# Minibinder design against a Streptomyces GST N-terminal domain-containing protein

Target sequence: MSHTVLPRTPLPRTGPAPAPRGRIGAGFSPVPHRYHLYLRAGCPRSRRITGALAELGLARAVTATVLGADPRAADHGALRLAYEATGHHFDGALTVPALVDTWSGRVVSDHTPDILDDLRFLAAHPAFRTGS

Starting binder: MRELAEKVYNLYIEFYDANAEYGPDILRFYDYLMEQLYKEGLAERNAEDLHKIAKIVRKAHEEIMRFLRKGIRLTRRQQRAILEKYEREAAQ

Backbone model:
């Protein structure tokens, strides 16, 4: 196996970046306590995700924040920084639900179907199934 | 923690040196790291410590990359010094 791990880093993007569509298992390794969700009260997509966390038994292994109304609060700032680290510039409200990789500080995905599939992938992974 | 930290830091330095010409990316390092740790059966027993160490490496990597983007390729000893700096900060 070559000691060279990665190809060249892509050039910085200009203008609006595409929505983050990363996937756990494809560039983000399945690790307990690594991932964090940003959610919003009264959001049907957020409710689907909290239901999945409970059903899959992931509530301890994947943490979550429910964003409040105040856009200047620290939790909003943390999500904005995660989007910026991923190359996304927002002129308005931050997209939620969002799955964040707390190791790199980057957003994995803001696409709810992909997030739900990735939660199922985590729940099936041996690192998440030992005793809990 | 100390044995895992030493292993991870050595893996990072090897990864950086192998990839400096191509722009080392932290997500690719994490994939490389986890591949090694899963092969050795270390990932499951050390998850909490690994979380802390991974964040130390990310912070160190961000500083090391600021030098690389200026055309300054840090030596192994300089990389290690930066890793140890962020390890000390995390312990504060």
């Amino acid at each position: 196996m070559s000691h060279t791990v990665l190809p060249r880093t892509p050039l910085p993007r200009t203008g609006p970046a595409p929505a983050p569509r990363g996937r756990i298992g494809a560039g983000f390794s399945p690790v307990p306590h690594r991932y964090h969700l940003y959610l919003r009260a009264g959001c049907p997509r957020s409710r689907r995700i909290t239901g999945a966390l409970a059903e899959l038994g992931l509530a301890r292994a994947v943490t979550a924040t429910v964003l409040g109304a105040d856009p200047r609060a620290a939790d909003h700032g943390a999500l904005r920084l995660a989007y910026e680290a991923t190359g996304h510039h927002f002129d308005g409200a931050l997209t939620v639900p969002a799955l964040v990789d707390t190791w790199s500080g980057r957003v994995v995905s803001d696409h709810t179907p992909d997030i739900l599939d990735d939660l199922r992938f985590l729940a099936a992974h041996p690192a998440f199934r030992t005793g809990s | 923690m100390r044995e895992l930290a030493e292993k991870v830091y050595n893996l990072y330095i090897e990864f950086y040196d192998a990839n400096a010409e191509y722009g080392p990316d932290i997500l690719r390092f994490y994939d490389y790291l986890m591949e090694q740790l899963y092969k050795e059966g270390l990932a499951e027993r050390n998850a909490e410590d690994l979380h802390k160490i991974a964040k130390i490496v990310r912070k160190a990597h961000e500083e090391i990359m600021r030098f690389l983007r200026k055309g300054i390729r840090l030596t192994r000893r300089q990389q290690r010094a930066i890793l140890e700096k962020y390890e000390r900060e995390a312990a504060q």

All structures and effects on binding here are predictions, judged by a computed interface score rather than by experiment.

## 1. Mutant F15Y/E21W/R58T

F15Y/E21W/R58T is about level with the starting design by the score. Binder positions 15 and 21 make no lasting target contact before or after. In helix 3, T58 keeps the arginine's hydrogen bond to the backbone of target W103 but no longer rests on S104. The pose shifts, trading some contacts for others, and the starting design remains the running best.

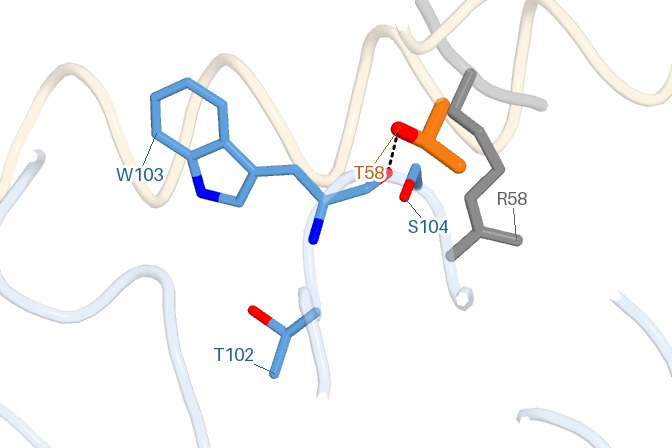
R58T near target T102, W103 and S104, with the old side chain gray, the new one orange and target residues blue. Only one of the repeated predictions is pictured each time, with dashes for its possible hydrogen bonds; some don't hold up in repeat predictions, and the text doesn't count them.

## 2. Mutant E21R/A54D

By the score, E21R/A54D is far inferior, and no reliable pose emerges. Binder E21 lies in a loop without steady contacts, whereas A54 sits against target W103. A charged aspartate probably suits that aromatic surface poorly, though it is not tested alone.

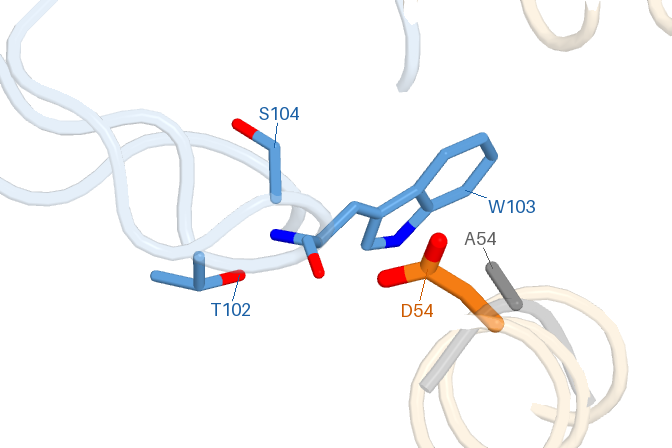
A54D, overlaid on the earlier pose, near target T102, W103 and S104.

## 3. Mutant L27I/R28E/Y30H

L27I/R28E/Y30H scores as far inferior. In helix 2, binder I27 keeps the leucine's contacts with target F28 and R106 and adds S104, while position 28 stays out of contact. H30 still touches target W103 and S104, but hydrogen-bonds to R34 instead of the W103 backbone. Binder R58 also loses its bond to that backbone. These changes do not clearly explain so large a drop.

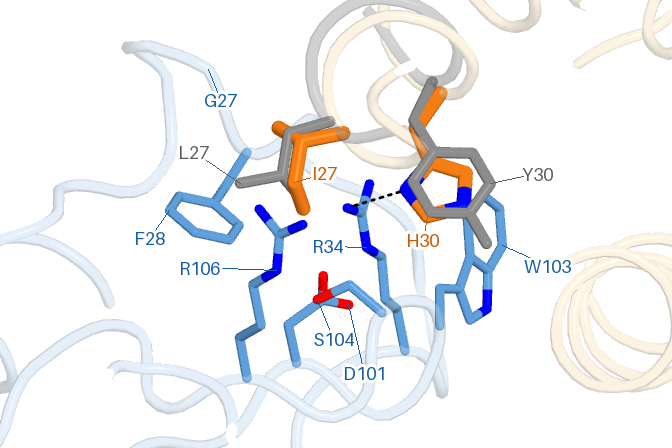
L27I and Y30H among target F28, R34, W103, S104 and R106.

## 4. Mutant Y22G/Y30E

Y22G/Y30E is far inferior by the score and has no dependable pose. Binder Y30 lies against target W103 and S104, so glutamate puts a charge where a ring was. Y22 has no steady target contact, but glycine could loosen its loop.

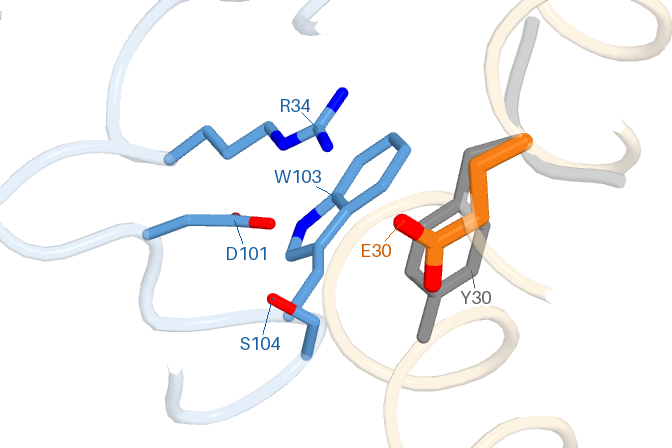
Y30E, overlaid on the earlier pose, near target R34, W103 and S104.

## 5. Mutant R28D/Q36E

The score rates R28D/Q36E inferior. Neither original helix 2 residue holds a target contact; afterwards, binder D28 only grazes target R8 and E36 remains free. The binder becomes more negative, but the contacts leave the decline unexplained.

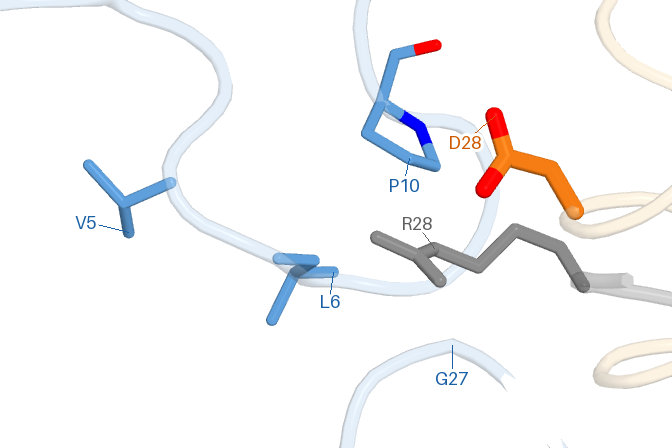
R28D near target V5, L6, P10 and G27.

## 6. Mutant A18V/L50H/R58Y

A18V/L50H/R58Y proves far inferior by the score, with no credible pose. Binder A18 is off the interface, but L50 and R58 both engage target W103. Losing a nonpolar leucine or gaining a bulky tyrosine could disturb that site.

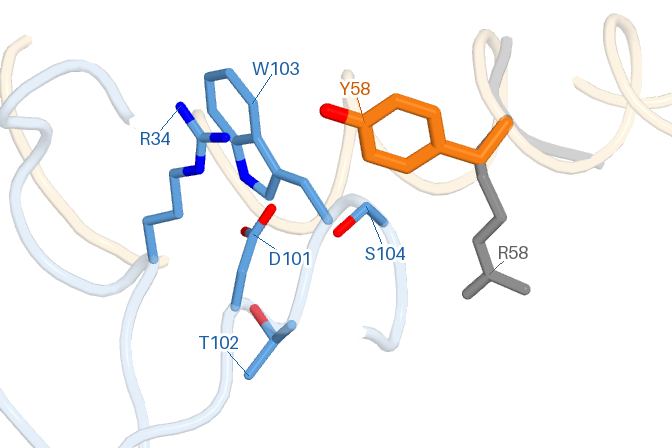
R58Y, overlaid on the earlier pose, near target T102, W103 and S104.

## 7. Mutant D31E/M34A

D31E/M34A is far inferior by the score. Binder D31 hydrogen-bonds to target S29 and touches G27, while M34 spans S29, V31 and W103. The mutant docks differently, with both new residues against target A74. A longer acid and a much smaller nonpolar side chain seem unable, together, to hold the original site.

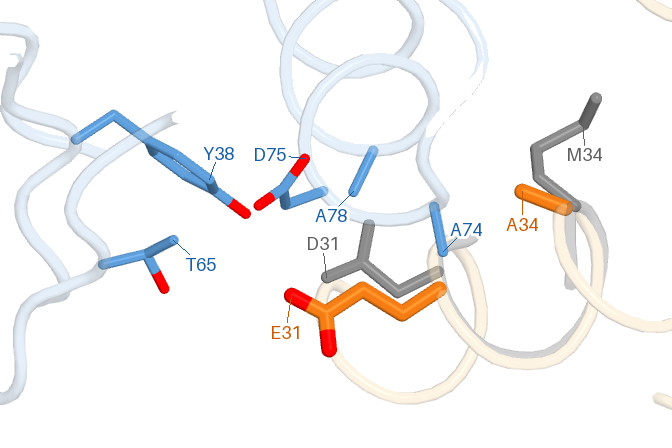
D31E and M34A near target A74 and A78, with the old binder overlaid on the new pose.

## 8. Mutant Y30H/Y32F

The score for Y30H/Y32F is far inferior, and the pose is unresolved. Binder Y32 has no steady target contact. Histidine at 30 accompanies a large drop again, suggesting that a small polar ring is a poor partner for target W103.

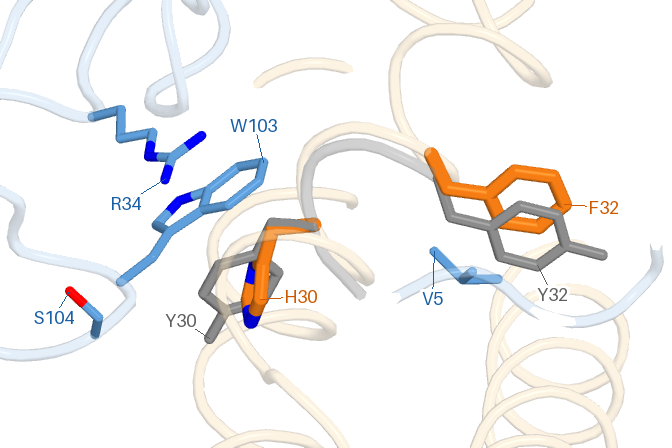
Y30H and Y32F, overlaid on the earlier pose, near target V5, R34, W103 and S104.

## 9. Mutant N19Y/L27E

N19Y/L27E comes out far inferior by the score, without a trustworthy pose. Binder N19 is off the interface, while L27 nestles against target F28 and R106. Glutamate might pair with the arginine, but probably cannot replace leucine's nonpolar contact with the phenylalanine.

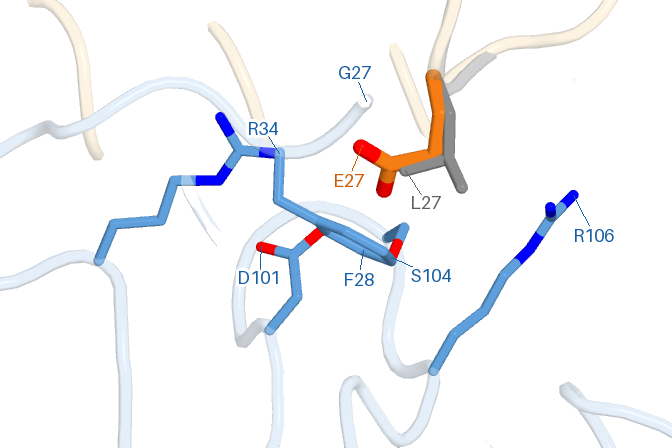
L27E, overlaid on the earlier pose, near target F28, S104 and R106.

## 10. Mutant A47Y/H51S

A47Y/H51S is superior by the score. In helix 3, binder A47 has no steady contact, but tyrosine reaches across target V31, P32 and H33. S51 keeps the histidine's hydrogen bond to target W103, packs against it, and adds a bond to the H33 backbone. Binder E48 also gains target H33, and binder K55 gains W103. The large ring and small hydroxyl plausibly let the helix fit this loop more closely. Both replacements enter the running best.

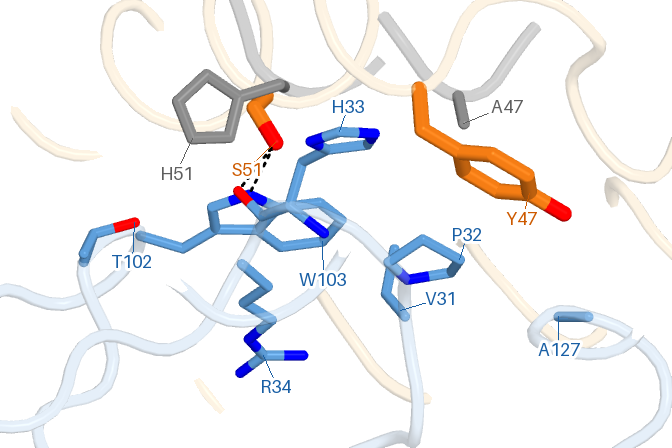
A47Y and H51S beside target V31, P32, H33 and W103.

## 11. Mutant Y30L/Y38H/R58K

Y30L/Y38H/R58K scores as inferior to the new running best. Binder L30 and K58 still touch target W103 and S104, but both lose their hydrogen bonds to the W103 backbone. H38 gives up the tyrosine's contacts with target H125 and A127. With losses at all three positions, none can be singled out.

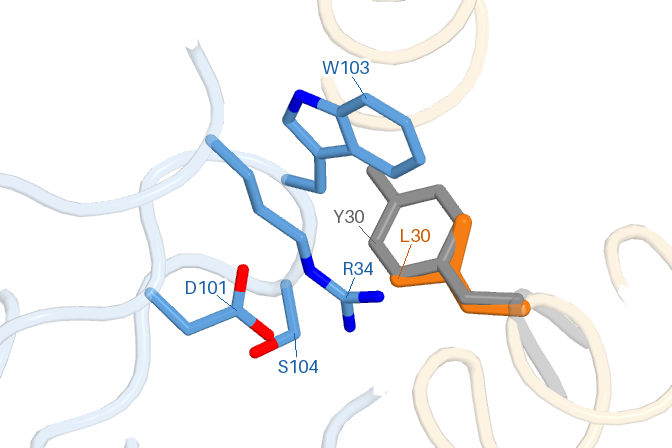
Y30L near target R34, W103 and S104, with the old binder overlaid on the new pose.

## 12. Mutant Y47H/K55E

By the score, Y47H/K55E is inferior. Binder H47 keeps target P32 and H33 but loses V31, and E55 only brushes T102 and W103, where lysine packed. Both side chains are shorter, and may simply cover too little of the target.

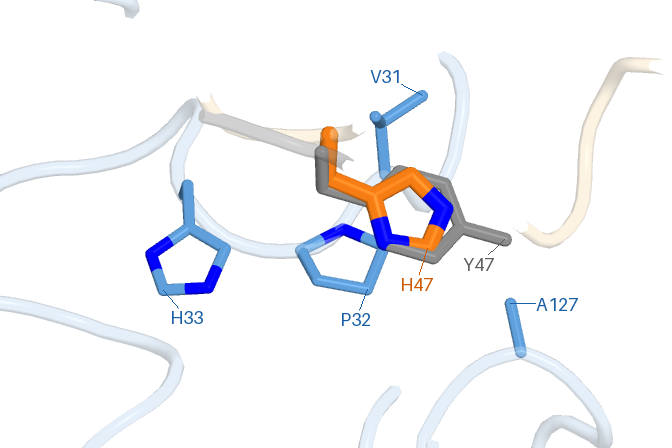
Y47H beside target V31, P32 and H33.

## 13. Mutant D31W/L50M/R58Y

D31W/L50M/R58Y is far inferior by the score. Binder W31 gives up the hydrogen bond to target S29 and meets T65, A74 and D75 instead. M50 and Y58 both leave target W103, and the shifted pose breaks the salt bridge from binder D25 to target R106. The new bulk may push the binder out of place.

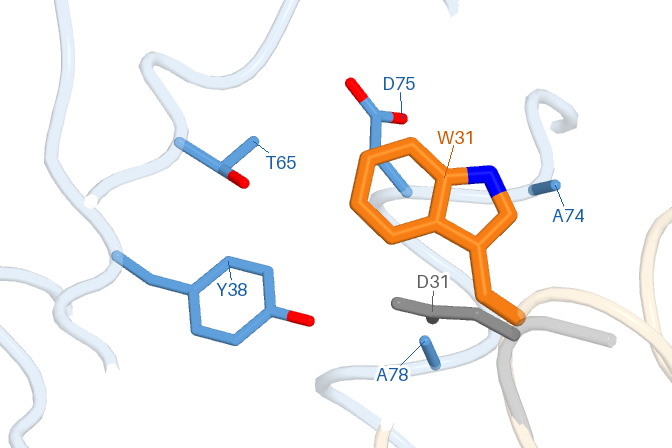
D31W near target T65, A74 and D75, with the old binder overlaid on the new pose.

## 14. Mutant Y47M/S51I

The score marks Y47M/S51I as far inferior. Binder M47 retains only target V31. Isoleucine cannot make serine's side-chain hydrogen bonds, and I51 hardly meets target H33 or W103. Nonpolar character alone appears insufficient along this loop.

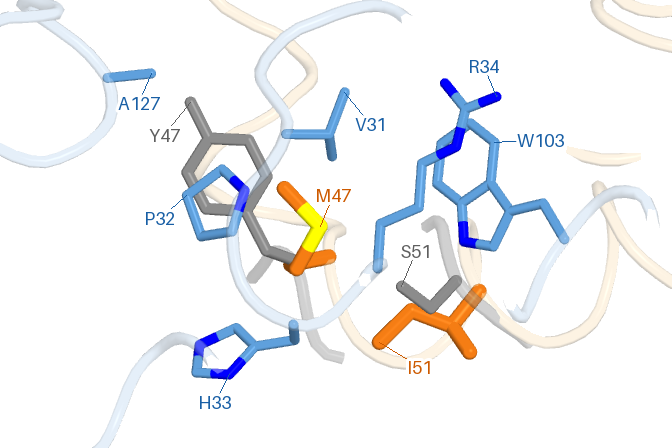
Y47M and S51I near target V31, P32, H33 and W103.

## 15. Mutant G23E/P24F/Y30F

G23E/P24F/Y30F is superior by the score. Binder loop positions 23 and 24 make no steady target contact either way. F30 stays against target W103 but loses the backbone hydrogen bond and the contacts with R34 and S104, while binder L27 picks up S104. The tyrosine hydroxyl thus seems dispensable. The contacts do not explain the gain, which could also come from the altered loop. All three replacements join the running best.

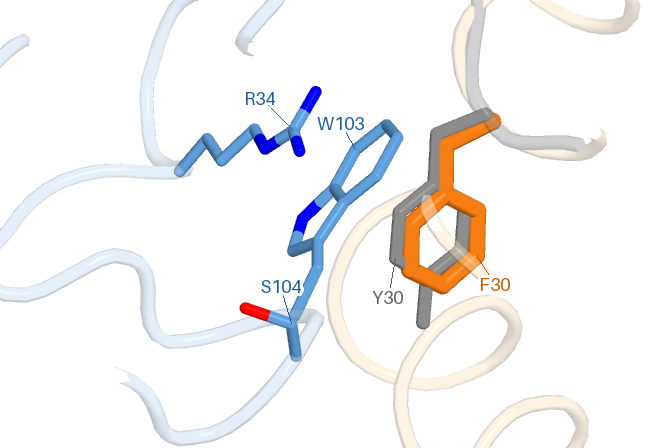
Y30F near target R34, W103 and S104.

## 16. Mutant Y47G/L50I

Y47G/L50I scores as inferior. Binder I50 packs against target W103 as leucine does, but G47 loses V31 and scarcely reaches P32 and H33. The missing ring is the likelier cause, though glycine may also weaken the helix.

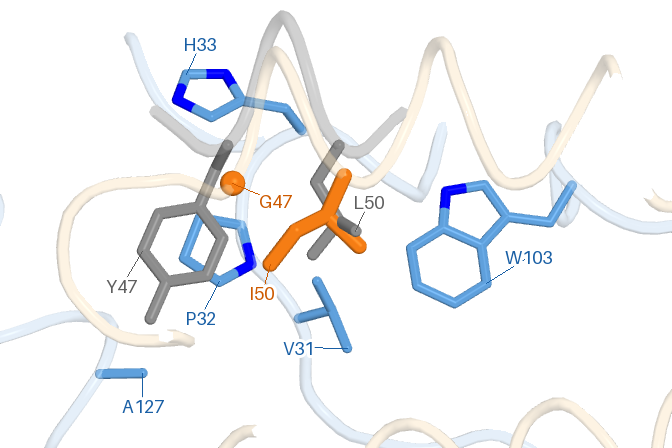
Y47G and L50I near target V31, P32, H33 and W103.

## 17. Mutant L27M/K55R/R58W

L27M/K55R/R58W is inferior by the score. Binder M27 keeps target F28 but loses S104 and R106. R55 adds hydrogen bonds to target T102 and the H33 backbone, while W58 gains G105 but drops the bond to the W103 backbone. Binder D31 and M34 both lose target S29, so gains on helix 3 may be outweighed by losses on helix 2.

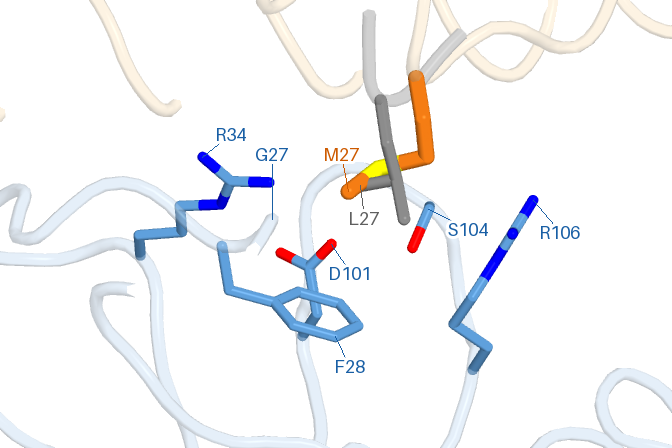
L27M near target F28, S104 and R106.

## What the target wants from a binder

The best design is mutant 15, carrying G23E/P24F/Y30F/A47Y/H51S. It is far superior to the start by the score, and its interface is predicted with confidence.

Final binder: MRELAEKVYNLYIEFYDANAEYEFDILRFFDYLMEQLYKEGLAERNYEDLSKIAKIVRKAHEEIMRFLRKGIRLTRRQQRAILEKYEREAAQ

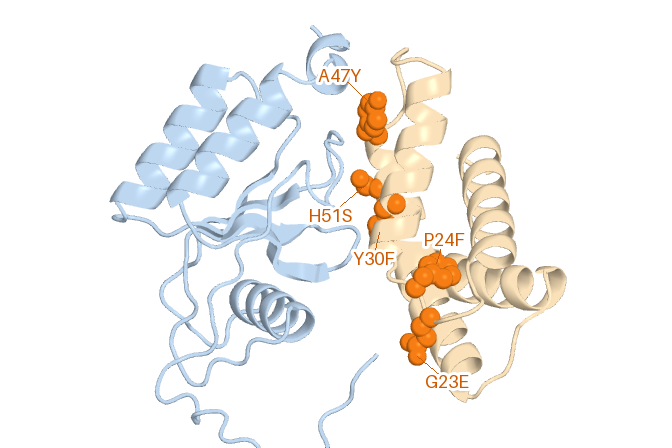
The whole final complex, with the target pale blue, the binder pale orange and side chains that differ from the start as orange spheres.

The predictions favor enclosing target W103 with nonpolar side chains: binder F30, M34, L50 and A54. A small hydrogen-bonding residue at binder 51 links target W103 and H33, and a broad aromatic at 47 covers target V31, P32 and H33. Binder K55 rests on target T102, and R58 bonds to the W103 backbone, although a mutant with threonine at 58 scores about the same.

Around this core, the favored design keeps binder L27 against target F28, D25 paired with target R106, D31 bonded to target S29, and binder Y38 against target H125 and A127.

The predictions disfavor acids at binder positions 27, 30, 54 and 55, histidine at 30, longer or bulkier residues at 31, smaller ones at 34 and 47, and a branched nonpolar residue at 51. Every mutant combines replacements, so these preferences are inferences rather than isolated effects.